# Side-chain changes in a nanobody against an antibiotic biosynthesis monooxygenase

Target, antibiotic biosynthesis monooxygenase from Actinomycetota: MSYLNVFRYTLREDCDVAAYDALAVEMYSLAATNTEYEFESIERVAESEHSGVVLERFGSLEGARRWAKCPEHRAAMKRGRAEFYESYAGMGAVLDHEYHFDRATNTSQRSTFAE

Starting nanobody, numbered sequentially along the chain: QVQLVESGGGSVQAGGSLRLSCAASGNTGKLKILGWFRQAPGKEREGVAALIKDSGNTYYADSVKGRFTVSLDNAKNTVYLQMNSLKPEDTALYYCAATPFLFLDKVLSDLIYLYWGQGTQVTVSA

Folding the sequences together gives this model.
Amino acid sequence: MSYLNVFRYTLREDCDVAAYDALAVEMYSLAATNTEYEFESIERVAESEHSGVVLERFGSLEGARRWAKCPEHRAAMKRGRAEFYESYAGMGAVLDHEYHFDRATNTSQRSTFAE
Amino acid sequence: QVQLVESGGGSVQAGGSLRLSCAASGNTGKLKILGWFRQAPGKEREGVAALIKDSGNTYYADSVKGRFTVSLDNAKNTVYLQMNSLKPEDTALYYCAATPFLFLDKVLSDLIYLYWGQGTQVTVSA
Repeated sequence: MSYLNVFRYTLREDCDVAAYDALAVEMYSLAATNTEYEFESIERVAESEHSGVVLERFGSLEGARRWAKCPEHRAAMKRGRAEFYESYAGMGAVLDHEYHFDRATNTSQRSTFAE
Repeated sequence: QVQLVESGGGSVQAGGSLRLSCAASGNTGKLKILGWFRQAPGKEREGVAALIKDSGNTYYADSVKGRFTVSLDNAKNTVYLQMNSLKPEDTALYYCAATPFLFLDKVLSDLIYLYWGQGTQVTVSA
């Protein structure tokens, strides 16, 4: 069952934002190119240059847990706490359903994952 | 894995037009953004145009707005770059690029693009 992790972050005002973005992309590339993590997608909604929300989708809770335990990912999070983050918070959930409306194509769809 | 293959490059006089094509193959279902980049000799690679696959929204560098159009044929998994009113300064190696990462604030930044083509040369003569 699909799993969603929501990660909200705020960066230190004086940090190297370009280096943070490079590290983030490096980690998502590692997740996306290794099937063991069951990585499906990421969307970043930037609030400012120094803040945003990330929606990370995995094929299962188990895939997300393997990603959480990945040594390279853990090292990157440690570096993030040391060099980049002012704060962050996250929450994870198994997806119950999703839906989509597109006015241009006049489509409306709903998928239920649990039941 | 995703493979991207560009075609349609060539030589043209200033004021002319070219249409670049990029055929995508492999595991393309996860892709979110399709983009065109270019690199002129002695310059850094720069974003030219991008298209958000789900919404169809398009983005352009200021230097090409009104002259270039990016589009997608979903049935063929092919993205196009229509280049009109070409100028000598448009001469560059043009790359097709794609990413599963939906970073709307970085759509023209090569940082977020995971997959790249080999490039096709566009040469515009005065």

All structures and outcomes described here were computed, and none was measured experimentally.

## Phe101Trp

The first design changed the binder's Phe101, in CDR3, which lay against target Tyr28, Ser29, Ala32, Phe39 and Ile42. Should Phe101Trp be adopted, the model indicated, the target would be held far more weakly. No reliable binding arrangement emerged, perhaps because the larger indole did not fit.

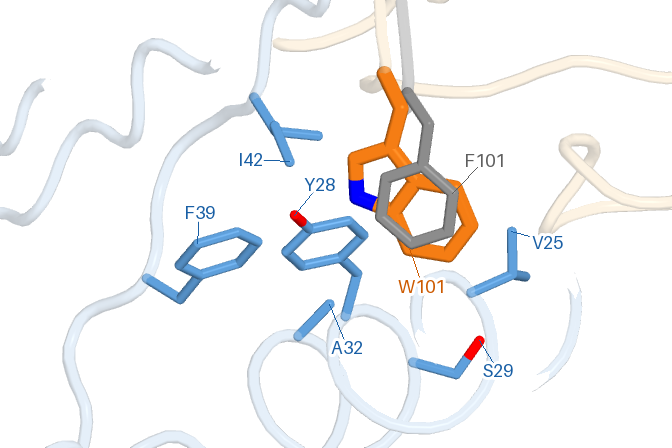
Phe101Trp near target Tyr28, Phe39 and Ile42, with the old side chain gray, the new one orange and target residues blue. In every panel, a dashed line is a polar contact in that particular model; the text follows the consensus of the predictions, so the two can differ.

## Phe103Val

Phe103, also in CDR3, contacted target Tyr28, Ile42 and Arg44. With Phe103Val, the predicted association improved, and this design became the parent sequence. Valine retained only the Arg44 contact, but may have relieved crowding beside the binder's Phe101, which shared the other two partners.

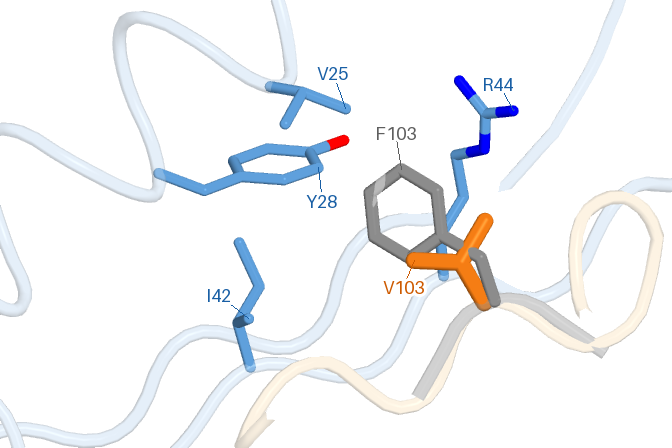
Phe103Val near target Tyr28, Ile42 and Arg44.

## Lys32Arg

Lys32, in the binder's CDR1, had no persistent target contact. Lys32Arg represented essentially no predicted change from the parent sequence and was not kept. Arginine preserved the charge and only grazed target Ser41 and Ile42.

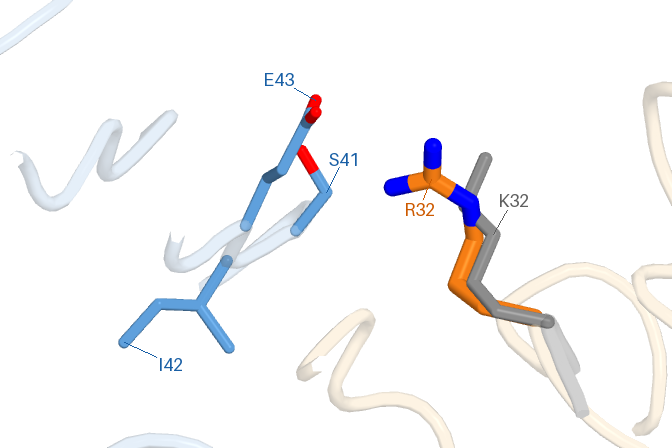
Lys32Arg near target Ser41, Ile42 and Glu43.

## Asp105Trp/Leu111Arg/Leu114His

In CDR3, Asp105 formed a salt bridge with target Arg44 and touched Ala46, Leu111 rested on target Asp21, Ala22 and Val25, and Leu114 met target Thr33. Predicted binding after the three changes was much weaker. The complex could not be modelled confidently. Losing a charge pair and two nonpolar side chains was a plausible cause, although their effects were inseparable.

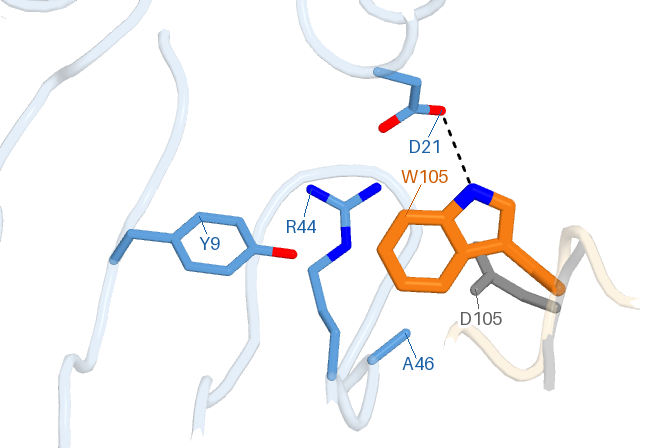
Asp105Trp near target Asp21, Arg44 and Ala46.

## Leu102Ile/Leu111Phe/Ile112Asp

Leu102, in CDR3, made backbone hydrogen bonds with target Ile42 and Arg44 and lay against Glu43. Leu111 covered the target helix around Val25, which the binder's Ile112 brushed. Should these changes be adopted, a far weaker hold on the target would be expected. The model found no dependable placement, leaving it unclear whether altered shape or added charge was responsible.

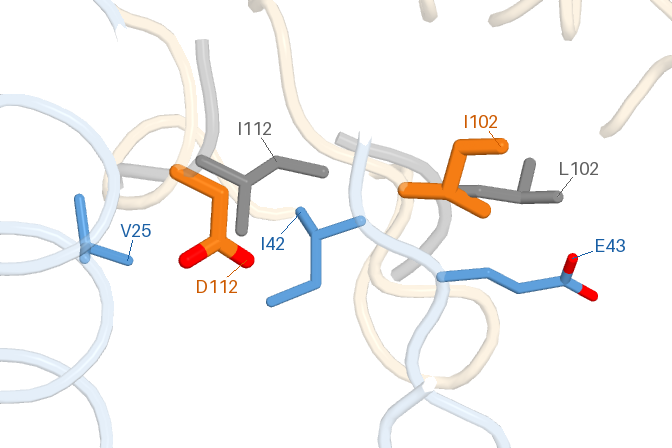
Leu102Ile and Ile112Asp near target Val25, Ile42 and Glu43.

## Leu102Asp

This design changed only Leu102, whose side chain leaned on target Glu43. With Leu102Asp, the modelled association deteriorated sharply. The backbone hydrogen bonds survived, but the new carboxylate sat close to that of Glu43, suggesting electrostatic repulsion.

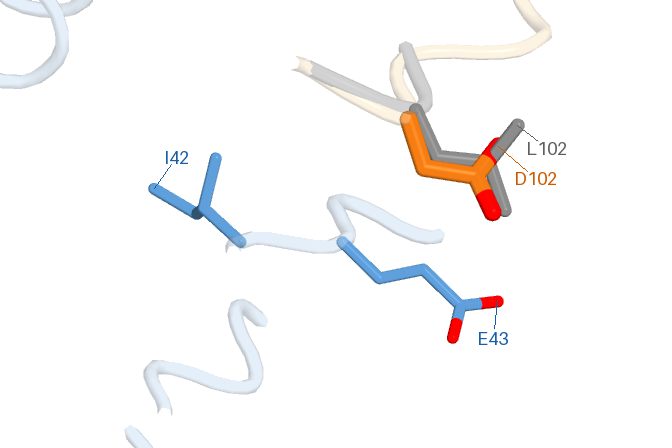
Leu102Asp near target Ile42 and Glu43.

## Asp54Asn/Leu104Tyr/Leu111Phe

Asp54, in CDR2, grazed target Asp102, and Leu104, in CDR3, grazed target Arg44. Leu111 contacted target Asp21, Ala22 and Val25. The combination was a predicted regression from the parent sequence. Asn54 remained peripheral and Phe111 lost Ala22, while Tyr104 hydrogen-bonded to target Glu43, touched Val45 and paired with the backbone of Arg44. These added contacts did not explain the decline.

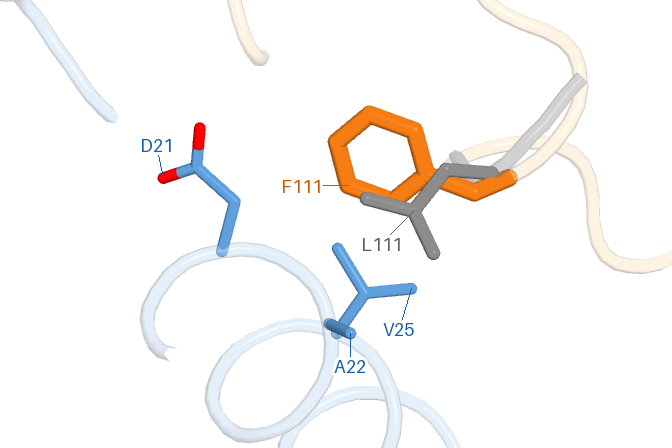
Leu111Phe near target Asp21, Ala22 and Val25.

## Phe101Val

Phe101 still reached from target Tyr28, Ser29 and Ala32 in the helix across to Phe39 and Ile42. Binding after Phe101Val was computed to be much weaker. Valine kept only Tyr28 and Ile42, and despite some new contacts elsewhere, the binder's Asp105 and Leu111 both lost packing. Valines at both 101 and 103 probably left this surface underfilled.

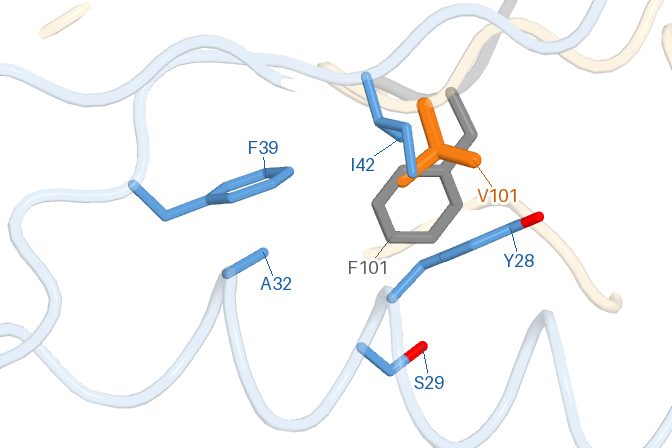
Phe101Val near target Tyr28, Phe39 and Ile42.

## Lys32Arg/Phe101Leu/Val103Phe

In the parent sequence, Lys32 had no stable partner, Phe101 spanned the patch around target Tyr28 and Ile42, and Val103 touched only target Arg44. Should all three changes be adopted, the target was predicted to be held more tightly, so this became the parent sequence.

Leu101 contacted target Tyr28 and Ile42, the restored Phe103 met Val25, Tyr28 and Arg44, and Arg32 skimmed Glu40 and Ser41. The binder's Leu114 lost target Thr33. A medium side chain at 101 may have made room for the ring at 103, although no change was isolated.

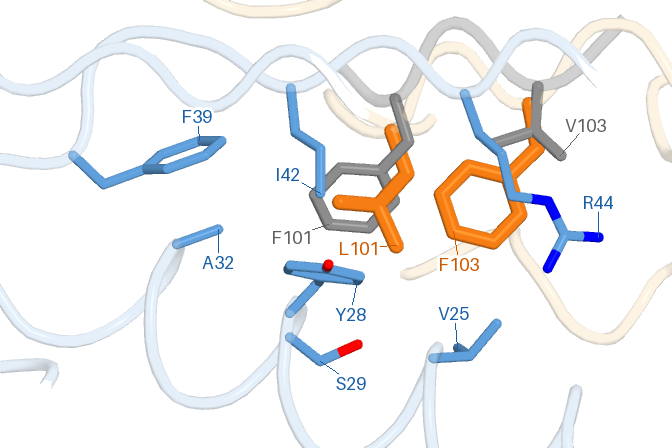
Phe101Leu and Val103Phe near target Val25, Tyr28, Ile42 and Arg44.

## Asp105Glu

Asp105 paired with target Arg44 and rested against Ala46. With Asp105Glu, the association seemed to deteriorate in the model. Glutamate kept both interactions, so the contacts offered no explanation, though a longer, more flexible side chain may cost more to fix in place.

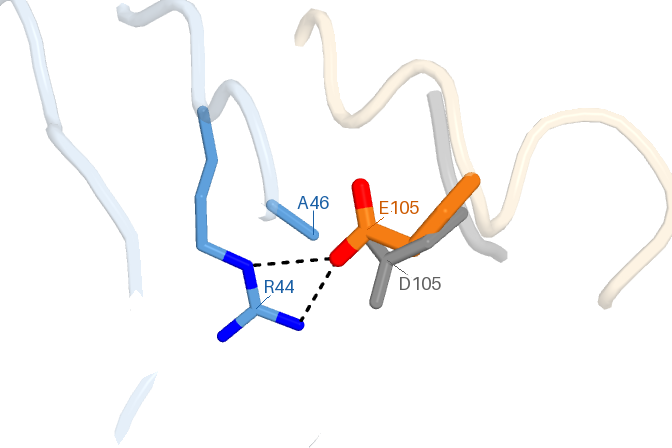
Asp105Glu near target Arg44 and Ala46.

## Leu101Ile

Leu101 sat against target Tyr28 and Ile42. Leu101Ile was predicted to be about level with the parent sequence, which was retained. Isoleucine kept both partners, consistent with its similar volume. The binder's Arg32 and Pro100 gained contact with target Ser41, and Arg32 formed a salt bridge with target Glu43, without evident benefit.

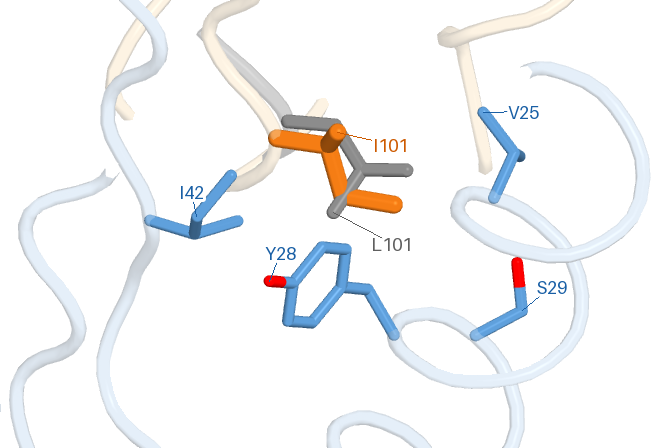
Leu101Ile near target Tyr28 and Ile42.

## Gly29Ser/Ile33Leu

Neither Gly29 nor Ile33, both in the binder's CDR1, touched the target consistently. Predicted binding after Gly29Ser/Ile33Leu was stronger, and both changes entered the parent sequence. Neither new residue made a lasting contact, but Arg32 gained a salt bridge with target Glu43 and Phe103 reached target Ala24. The effect was presumably indirect, perhaps through loop conformation, since that bridge had brought no gain in the preceding design.

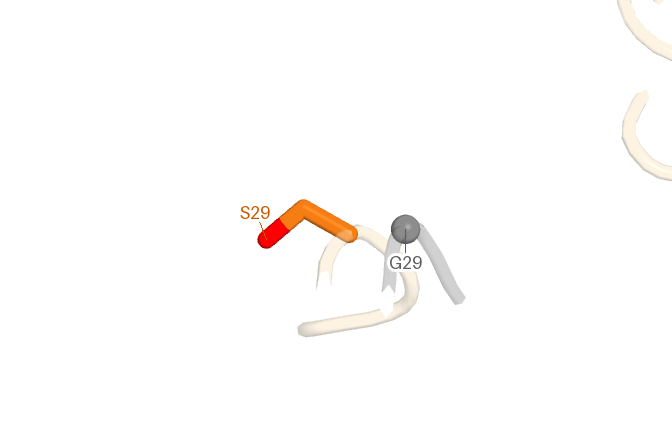
Gly29Ser, with no target residue near enough to be drawn.

## Phe103Tyr/Leu111Thr/Leu114Met

Phe103 now contacted target Ala24, Val25, Tyr28, Ile42 and Arg44, while Leu111 met target Asp21 and Val25, and Leu114 met target Ser29. Should this set be adopted, the modelled hold on the target would be far weaker.

Tyr103 lost Ala24 and Tyr28, and Thr111 only brushed Val25, although Met114 added target Ala32. The binder's Lys30 and Leu104 lost hydrogen bonds to the target backbone at Phe39 and Arg44, respectively. Hydroxyl groups may have suited the largely nonpolar patch poorly, but no single change could be blamed.

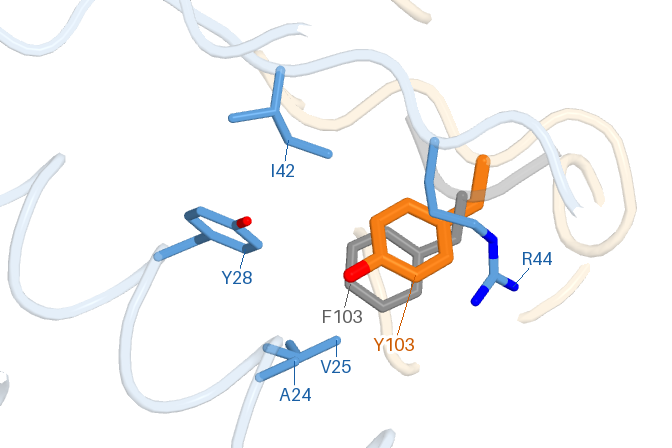
Phe103Tyr near target Ala24, Val25, Tyr28, Ile42 and Arg44.

## Leu111Pro

Leu111 lay on target Asp21 and Val25. With Leu111Pro, the computed association worsened. Proline scarcely reached Val25, and its compact ring probably covered less of the helix while constraining the CDR3 backbone.

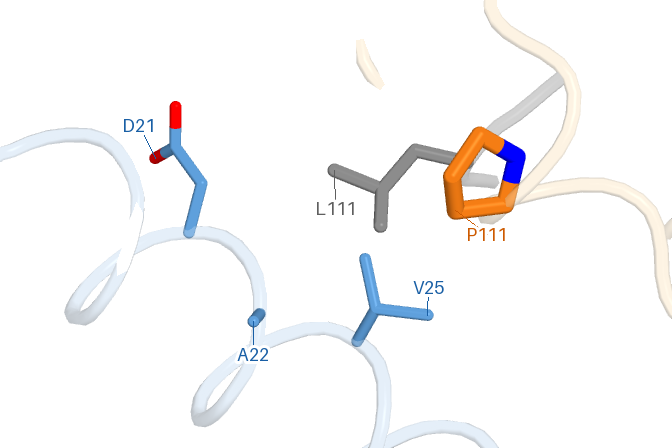
Leu111Pro near target Asp21, Ala22 and Val25.

## Leu101Val/Phe103Leu/Lys106Arg

Leu101 and Phe103 jointly covered target Val25, Tyr28 and Ile42, and Lys106, in CDR3, formed a salt bridge with target Asp21. This design was a large predicted regression from the parent sequence. Val101 lost Val25, and Leu103 kept only Tyr28 and Arg44. Arg106 preserved the bridge but approached the like charge of target Arg44. Poorer filling and repulsion may both have contributed.

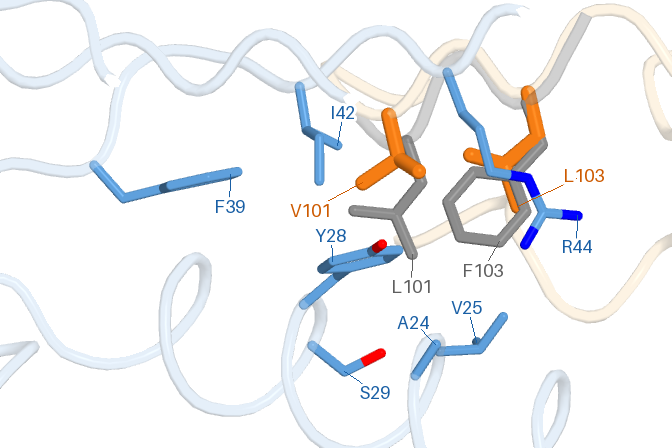
Leu101Val and Phe103Leu near target Val25, Tyr28, Ile42 and Arg44.

## Asp54Ser/Leu101Phe

Asp54 had no regular target contact, whereas Leu101 touched target Val25, Tyr28 and Ile42. Binding after these changes was predicted to be much weaker. Ser54 grazed target Asp102, and Phe101 recovered its original partners, but Phe103 lost target Ala24 and Leu104 lost target Glu43. Crowding between the two rings was again plausible, although a contribution from Ser54 could not be excluded.

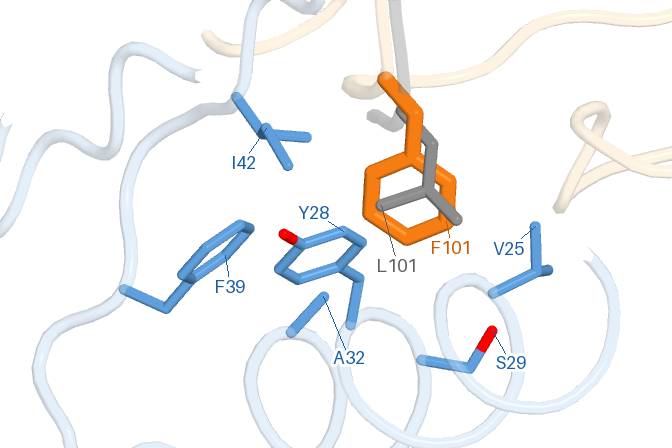
Leu101Phe near target Tyr28, Ser29, Ala32, Phe39 and Ile42.

## The resulting design and the target's preferences

The best design overall carried Gly29Ser/Lys32Arg/Ile33Leu/Phe101Leu. It was predicted to bind far better than the starting nanobody, with a confidently modelled interface.

Final sequence: QVQLVESGGGSVQAGGSLRLSCAASGNTSKLRLLGWFRQAPGKEREGVAALIKDSGNTYYADSVKGRFTVSLDNAKNTVYLQMNSLKPEDTALYYCAATPLLFLDKVLSDLIYLYWGQGTQVTVSA

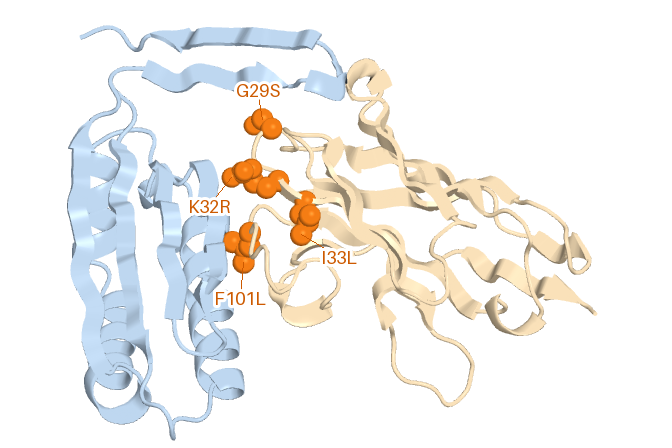
The final complex, with the target pale blue, the binder pale orange and side chains that differ from the start shown as orange spheres.

The predictions favored a CDR3 that paired with the target strand at Ile42 and Arg44, through the backbones of binder Leu102 and Leu104, while filling the adjacent surface around target Val25 and Tyr28. Leucine or isoleucine at binder position 101, with phenylalanine at 103, suited that surface best, and leucine was preferred at 111. Around this core, the favored charges were Asp105 opposite target Arg44, Lys106 opposite target Asp21 and, less decisively, Arg32 opposite target Glu43. Binder Lys30 added a hydrogen bond to the backbone of target Phe39.

The predictions disfavored aromatic rings at both 101 and 103, valine at 101 beside a reduced side chain at 103, an acid at 102, glutamate at 105 and proline at 111. Complementary size and charge appeared to matter more than additional contacts.